# A nanobody against UPF0235 protein COT77_02130

The surface that this nanobody covers on UPF0235 protein COT77_02130 is made of a polar loop, the strand that follows it, and the end of a neighbouring helix. Lysines lie around it, and hydrophobic side chains sit between helix and strand. All structures and all changes in binding described here come from computation, not experiment.

Target sequence: MKISISVKTNAKNSSIEQISKTHFKIHIKSPPAEGKANGEIIKILSKYLKIPKSRISIIHGTRSREKIVDAS

Starting nanobody: QVQLQESGGGLVQAGGSLRLSCAKSGRTSSVYNMGWFRQAPGKEREFVAAITWGTGYTNYADSVKGRFTILRDKGMNTAYLQMNSLEPEDTAVYYCAARTFDDDDDDVYGFWGQGTQVTVSS

This is the structural model for those sequences.
Amino acid sequence: MKISISVKTNAKNSSIEQISKTHFKIHIKSPPAEGKANGEIIKILSKYLKIPKSRISIIHGTRSREKIVDAS
Amino acid sequence: QVQLQESGGGLVQAGGSLRLSCAKSGRTSSVYNMGWFRQAPGKEREFVAAITWGTGYTNYADSVKGRFTILRDKGMNTAYLQMNSLEPEDTAVYYCAARTFDDDDDDVYGFWGQGTQVTVSS
Repeated sequence: MKISISVKTNAKNSSIEQISKTHFKIHIKSPPAEGKANGEIIKILSKYLKIPKSRISIIHGTRSREKIVDAS
Repeated sequence: QVQLQESGGGLVQAGGSLRLSCAKSGRTSSVYNMGWFRQAPGKEREFVAAITWGTGYTNYADSVKGRFTILRDKGMNTAYLQMNSLEPEDTAVYYCAARTFDDDDDDVYGFWGQGTQVTVSS
């Protein structure tokens, strides 16, 4: 399935909030550096949705705070 | 940073039903899984049920499958344990627990309630 996420970096704690069926707001502790931030997002989604990390990929917005994610 | 408060325990006759509640407060958006554990006098704490907060995916101990149902209400920040067909062996203190994204070990529950007593009489 495809979902959209809004990301806030440098948060005090990691969190996720489901805004709609297909949109999530994610806070991550990592700074905006792309490699660590995207990995943290995938880990959060994996735990929250109970989907293996290997089935989660960021397909749009790799360098953007607004991302499209394929989670199957 | 996450506080858990159980309620709904009490005395019930064998074959009866009881619903436990666990309200989370504080940094509730960091919680991705909530569970119920129980401990009878003189025994080790044992797993009862867990629920993935996002999807509602559930997991149960074999001893309670078919009798207990874990539920959650995301808007109320509350997990429930519906306990049906209660047996005297279900007598224990029941604890609510939570896993957060910030826990040091992904395999452990880092936050616990104080527990609620459930007593099933024959």

Residues are numbered sequentially along each chain, not by an antibody scheme. At the start, the binder's CDR1 lies mainly along target N13 to I16, its CDR2 meets Y48 to K50, and its CDR3 spans loop, strand and helix. Each mutant is made from the best design so far and compared with it.

## 1. What does R27K do in CDR1?

Result: The predicted binding is about the same, and the starting design stays. Binder R27 rests against target N13 and hydrogen bonds to it, while lying near the like charge of target K12. Lysine keeps the N13 contacts and is no longer close to K12. The two long, basic side chains appear interchangeable here.

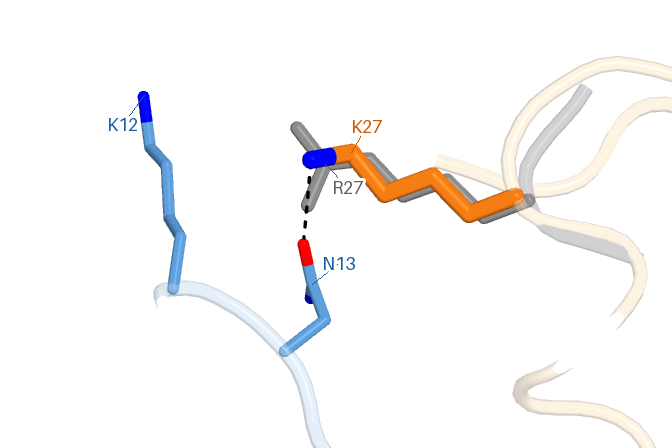
R27K beside target K12 and N13, with the old side chain gray, the new one orange and target residues blue. Throughout, dashed lines are the polar contacts of just the one model drawn; the description keeps to bonds found in a majority of the models.

## 2. How does T55V/F101P/G110D fare across CDR2 and CDR3?

Result: The calculation strongly disfavors it and cannot place it reliably on the target. Before the change, binder T55 touches target L49, G110 makes no lasting contact, and F101 lies against target S14, S15, I16, I44 and K47. Losing that broad aromatic contact is a plausible cause, but the three mutations cannot be judged separately.

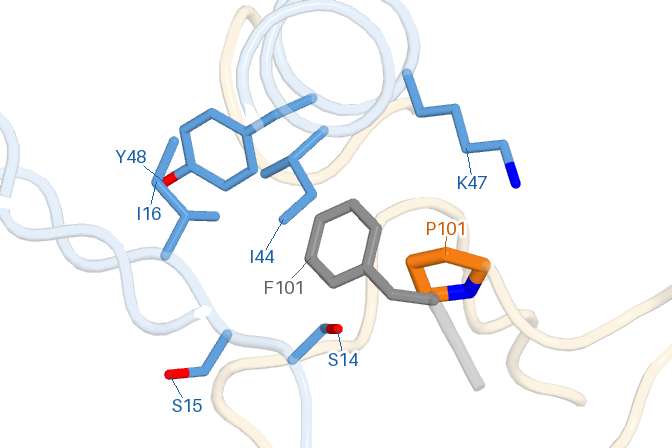
F101P, overlaid on the earlier pose, with target S14 to I16, I44, K47 and Y48.

## 3. What follows from G54I in CDR2?

Result: A large predicted loss follows, with no dependable binding geometry. Binder G54 forms a backbone-to-backbone hydrogen bond with target Y48. Isoleucine branches right beside the backbone and may be hard to fit into this close approach.

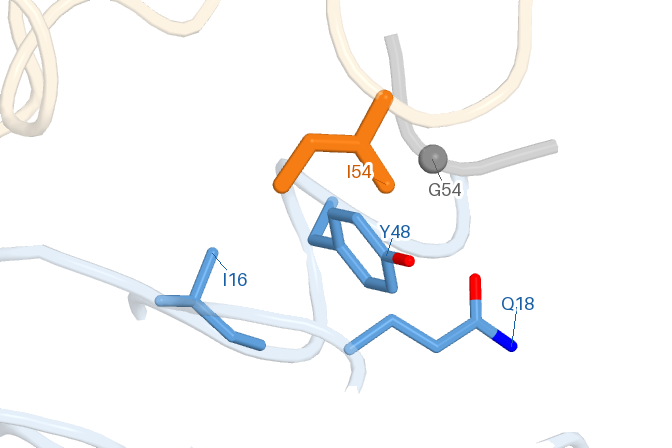
G54I near target I16, Q18 and Y48.

## 4. What about T52P/G54D/D102P in CDR2 and CDR3?

Result: This mutant is far less likely to bind, by the model, and its position on the target is uncertain. The original T52 touches target K50 and G54 bonds to Y48, while D102 hydrogen bonds to target N13 and the S14 backbone and forms a salt bridge with K29. Prolines constrain both loops and lack those polar side chains, and aspartate adds charge near Y48. Any of these could be responsible.

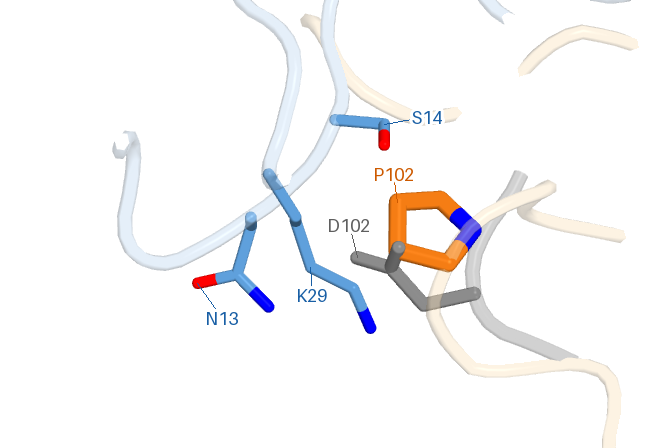
D102P, overlaid on the earlier pose, with target N13, S14 and K29.

## 5. How does G54E compare in CDR2?

Result: It ranks much lower, and no convincing complex emerges. Where glycine offers target Y48 only its backbone, glutamate would bring a charge toward F24, Y48 and L49. Such a hydrophobic patch probably offers little compensation for taking a carboxylate out of water.

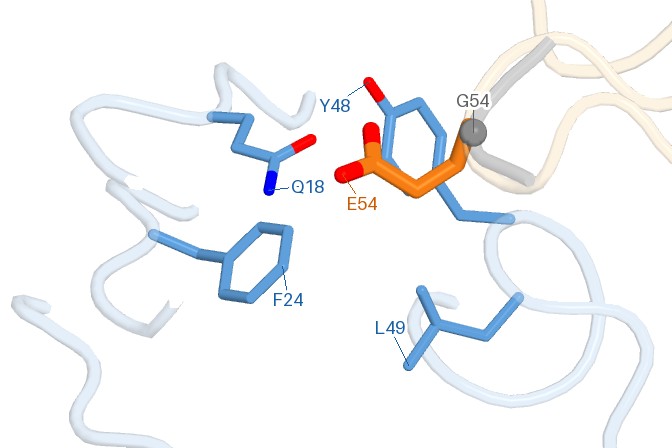
G54E, overlaid on the earlier pose, with target Q18, F24, Y48 and L49.

## 6. What does S30L do in CDR1?

Result: The mutant is predicted to bind much worse, with no reliable placement. Binder S30 hydrogen bonds to the backbone of target S14. Leucine cannot make that side-chain bond, and its greasy bulk may suit this polar loop poorly.

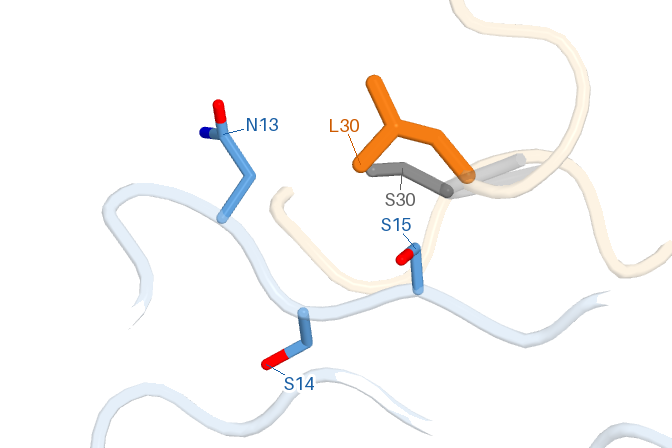
S30L beside target N13, S14 and S15.

## 7. What happens with Y32D in CDR1?

Result: The model gives a large predicted loss and no trustworthy arrangement. Binder Y32 lies against target K47. Although aspartate could in principle pair with a lysine, it lacks the ring's reach and surface, which may matter more here.

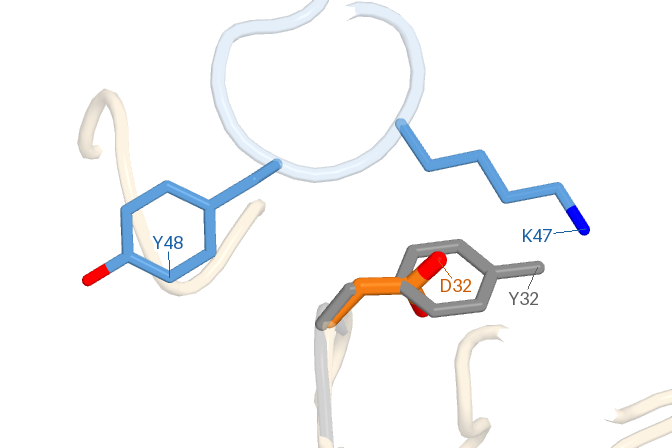
Y32D, overlaid on the earlier pose, with target K47 and Y48.

## 8. And Y32M at the same position?

Result: It too is strongly disfavored by the calculation, which leaves its docking unresolved. Methionine is hydrophobic but flexible, with no flat face to lay against target K47. This suggests that hydrophobicity alone cannot replace the tyrosine.

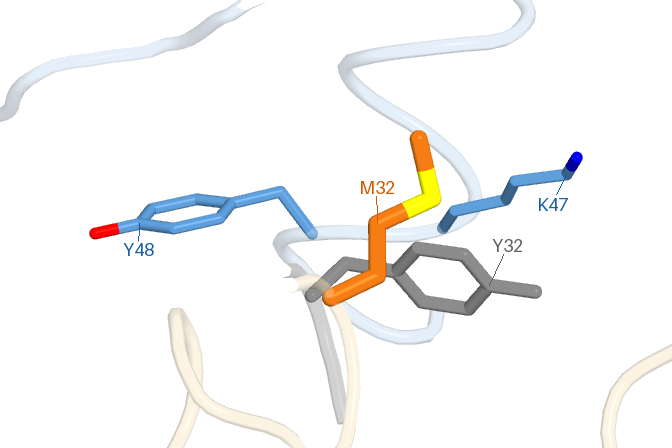
Y32M, overlaid on the earlier pose, with target K47 and Y48.

## 9. How does Y57E fare in CDR2?

Result: It brings a predicted gain and becomes the best design so far. Binder Y57 rests against target K50, and glutamate keeps that contact while adding a salt bridge. The charge pairing probably accounts for the gain, which comes even though binder W53 loses its contact with target Y48.

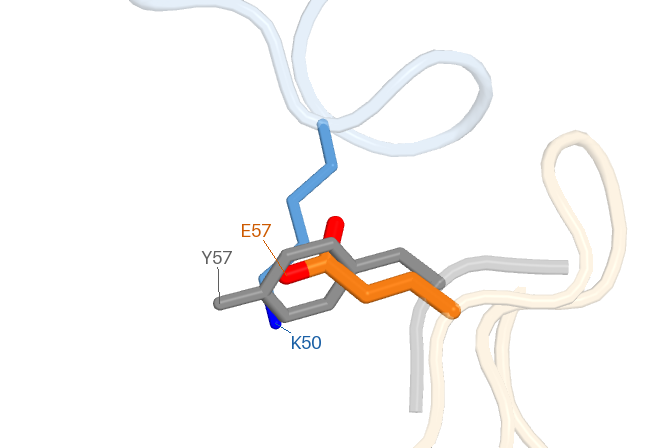
Y57E beside target K50.

## 10. What does Y32E do in CDR1?

Result: Binding is predicted to be far worse than with Y57E alone, and the model finds no settled placement. Glutamate reaches farther than aspartate, yet it also gives up the ring that lies against target K47. A nearby lysine is apparently not reason enough to install an acid.

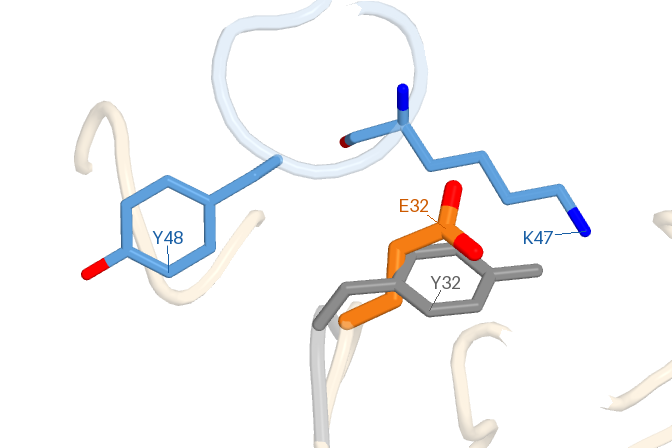
Y32E, overlaid on the earlier pose, with target K47 and Y48.

## 11. What comes of T55W in CDR2?

Result: The mutant ranks lower and is not kept. Binder T55 touches target L49, whereas tryptophan also reaches M1 and I51. Elsewhere, binder Y32 and W53 gain contact with target Y48, and T52 with K50. These added contacts do not explain the decline, and they show that a broader interface need not be a favored one.

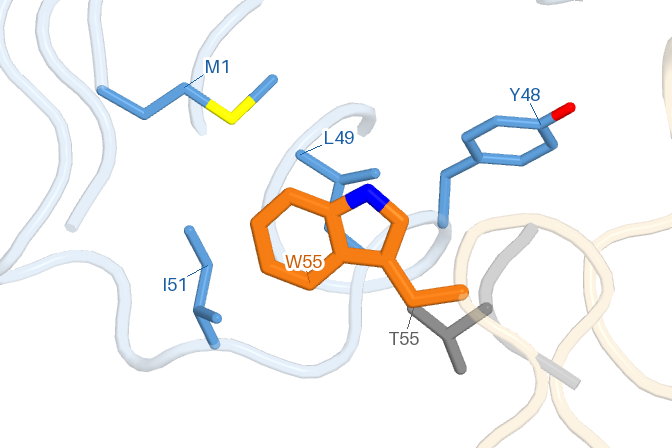
T55W among target M1, Y48, L49 and I51.

## 12. How does R27F compare in CDR1?

Result: It is much less likely to bind, by the model, and has no dependable fit. Phenylalanine removes arginine's hydrogen bond to target N13 and puts a hydrophobic ring by a polar loop. Given that lysine is tolerated, this position may prefer a polar side chain.

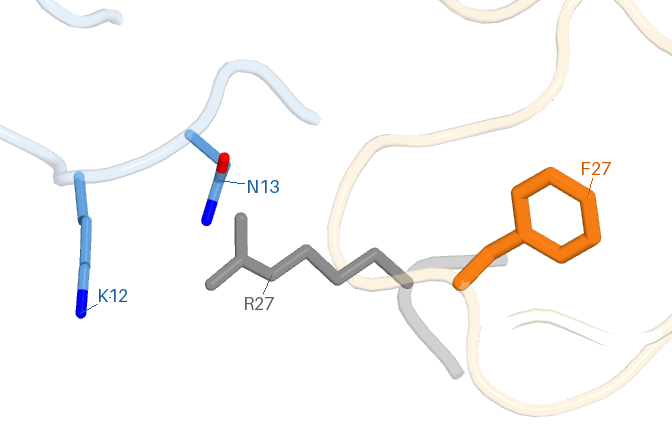
R27F beside target K12 and N13.

## 13. What does S30H do in CDR1?

Result: The predicted loss is large, and the binder's placement becomes uncertain. Histidine can form hydrogen bonds, but its rigid ring may be unable to reproduce serine's bond to the target S14 backbone. Polarity alone does not seem sufficient.

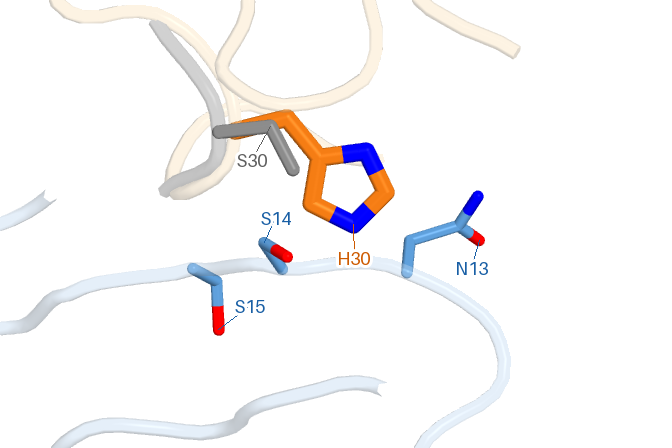
S30H beside target N13, S14 and S15.

## 14. How does S29F/E57D/F101D fare across all three CDRs?

Result: It ranks far lower, without a credible bound structure. Beforehand, binder S29 pairs backbones with target I16, E57 forms its salt bridge with K50, and F101 spans loop, strand and helix, now including Y48. The mutations enlarge the first residue, shorten the second and put a charge in place of the central ring. The last seems the likeliest cause, though this mutant does not isolate it.

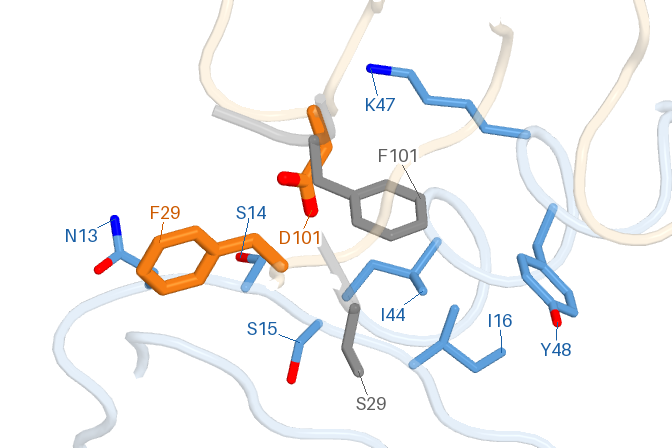
F101D and S29F, overlaid on the earlier pose, with target N13 to I16, I44, K47 and Y48.

## 15. What follows from T55R in CDR2?

Result: The calculation strongly disfavors it and yields no reliable complex. Arginine replaces threonine's compact contact with target L49 by a long, positive side chain near target K50. Together with T55W, this suggests that large residues fit poorly, with charge repulsion perhaps adding to the cost here.

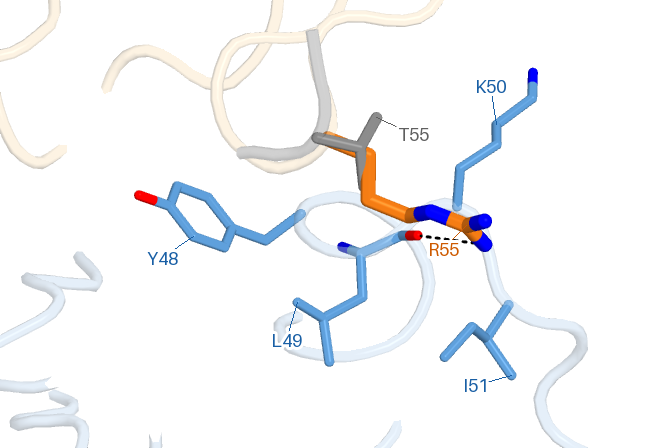
T55R near target Y48, L49, K50 and I51.

## 16. What does G54F do in CDR2?

Result: The mutant is predicted to bind better, so G54F joins Y57E in the best design so far. By this stage, binder G54 only grazes target Y48, while phenylalanine nestles against Q18, F24, Y48 and L49. Binder T52 gains contact with target K50 and D102 with S14, although framework K74 loses its hydrogen bonds to target Q18 and Y48.

A flat, uncharged ring probably complements this aromatic patch in a way that branched isoleucine and charged glutamate do not. Those two were tried before Y57E, however, so the comparison is imperfect.

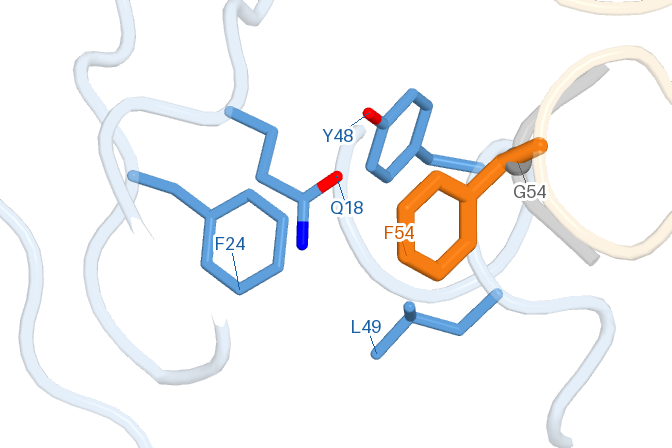
G54F among target Q18, F24, Y48 and L49.

## 17. What happens with D102G in CDR3?

Result: A large predicted loss results, and the model cannot settle on a placement. Binder D102 here lies against target N13 and S14 and hydrogen bonds to both, including the S14 backbone. Glycine removes the side chain and may also loosen CDR3, suggesting that the aspartate anchors it to the target loop.

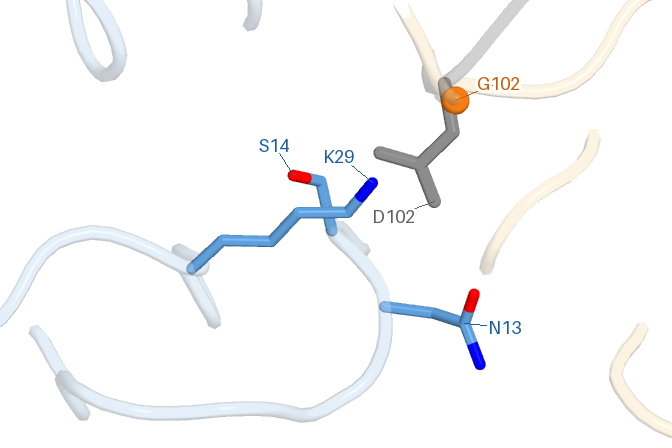
D102G near target N13, S14 and K29.

## 18. How does R27S/S29F/S30Q fare in CDR1?

Result: This mutant is favored by the calculation, and all three mutations are kept. Binder S27 gives up arginine's contacts with target N13. Q30 now touches and hydrogen bonds to N13, in place of serine's bond to the S14 backbone. F29 preserves the backbone pairing with target I16 and adds side-chain contact with I16 and E17. Elsewhere, binder F54 loses target Q18, and D102 loses N13.

Flexible, polar glutamine may find a bond that leucine and histidine cannot, while phenylalanine covers more of the strand. No single mutation can be credited, but S29F, also present in mutant 14, is evidently acceptable in this company.

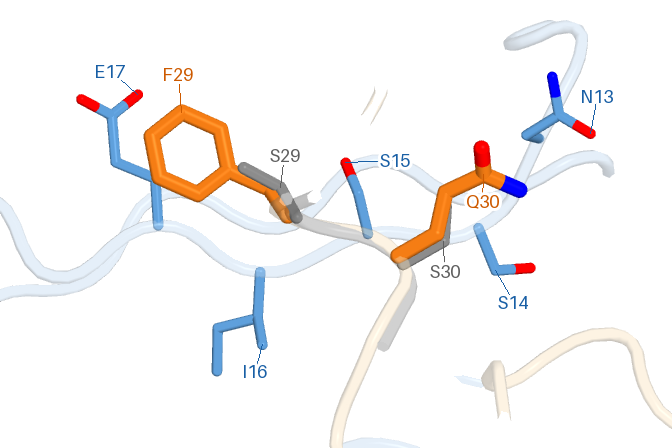
S29F and S30Q along target N13, S14, S15, I16 and E17.

## The overall best design

The best design carries R27S/S29F/S30Q/G54F/Y57E. It is predicted to bind far better than the starting nanobody, and its interface is modelled with confidence.

Final sequence: QVQLQESGGGLVQAGGSLRLSCAKSGSTFQVYNMGWFRQAPGKEREFVAAITWFTGETNYADSVKGRFTILRDKGMNTAYLQMNSLEPEDTAVYYCAARTFDDDDDDVYGFWGQGTQVTVSS

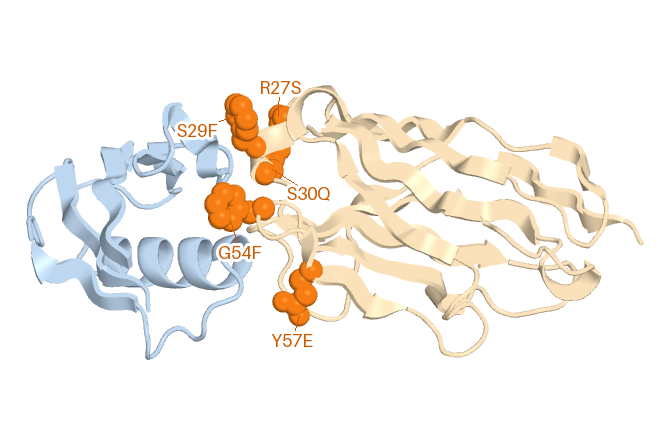
The final complex, with the target pale blue, the binder pale orange and side chains that differ from the start as orange spheres.

## What does this target want from a binder?

The predictions favor aromatic side chains over the target's strand and helix. Binder F54 covers target F24, Y48 and L49, F101 spans S14 to I16 along with I44, K47 and Y48, and Y32 lies against K47. F29 adds contact with I16 and E17 while pairing with the strand's backbone. The evidence is most direct for positions 32 and 54, since 29 and 101 change only in combinations.

At the target's polar loop, the model favors hydrogen-bonding side chains, with binder Q30 meeting N13 and D102 meeting S14. Near target L49 and K50, it keeps compact threonines at binder positions 52 and 55 and prefers glutamate to tyrosine at 57. E57 still touches K50 in the final model, although the salt bridge no longer appears.

The predictions argue against phenylalanine at binder position 27, leucine or histidine at 30, acids or methionine at 32, isoleucine or glutamate at 54, large side chains at 55, and glycine at 102.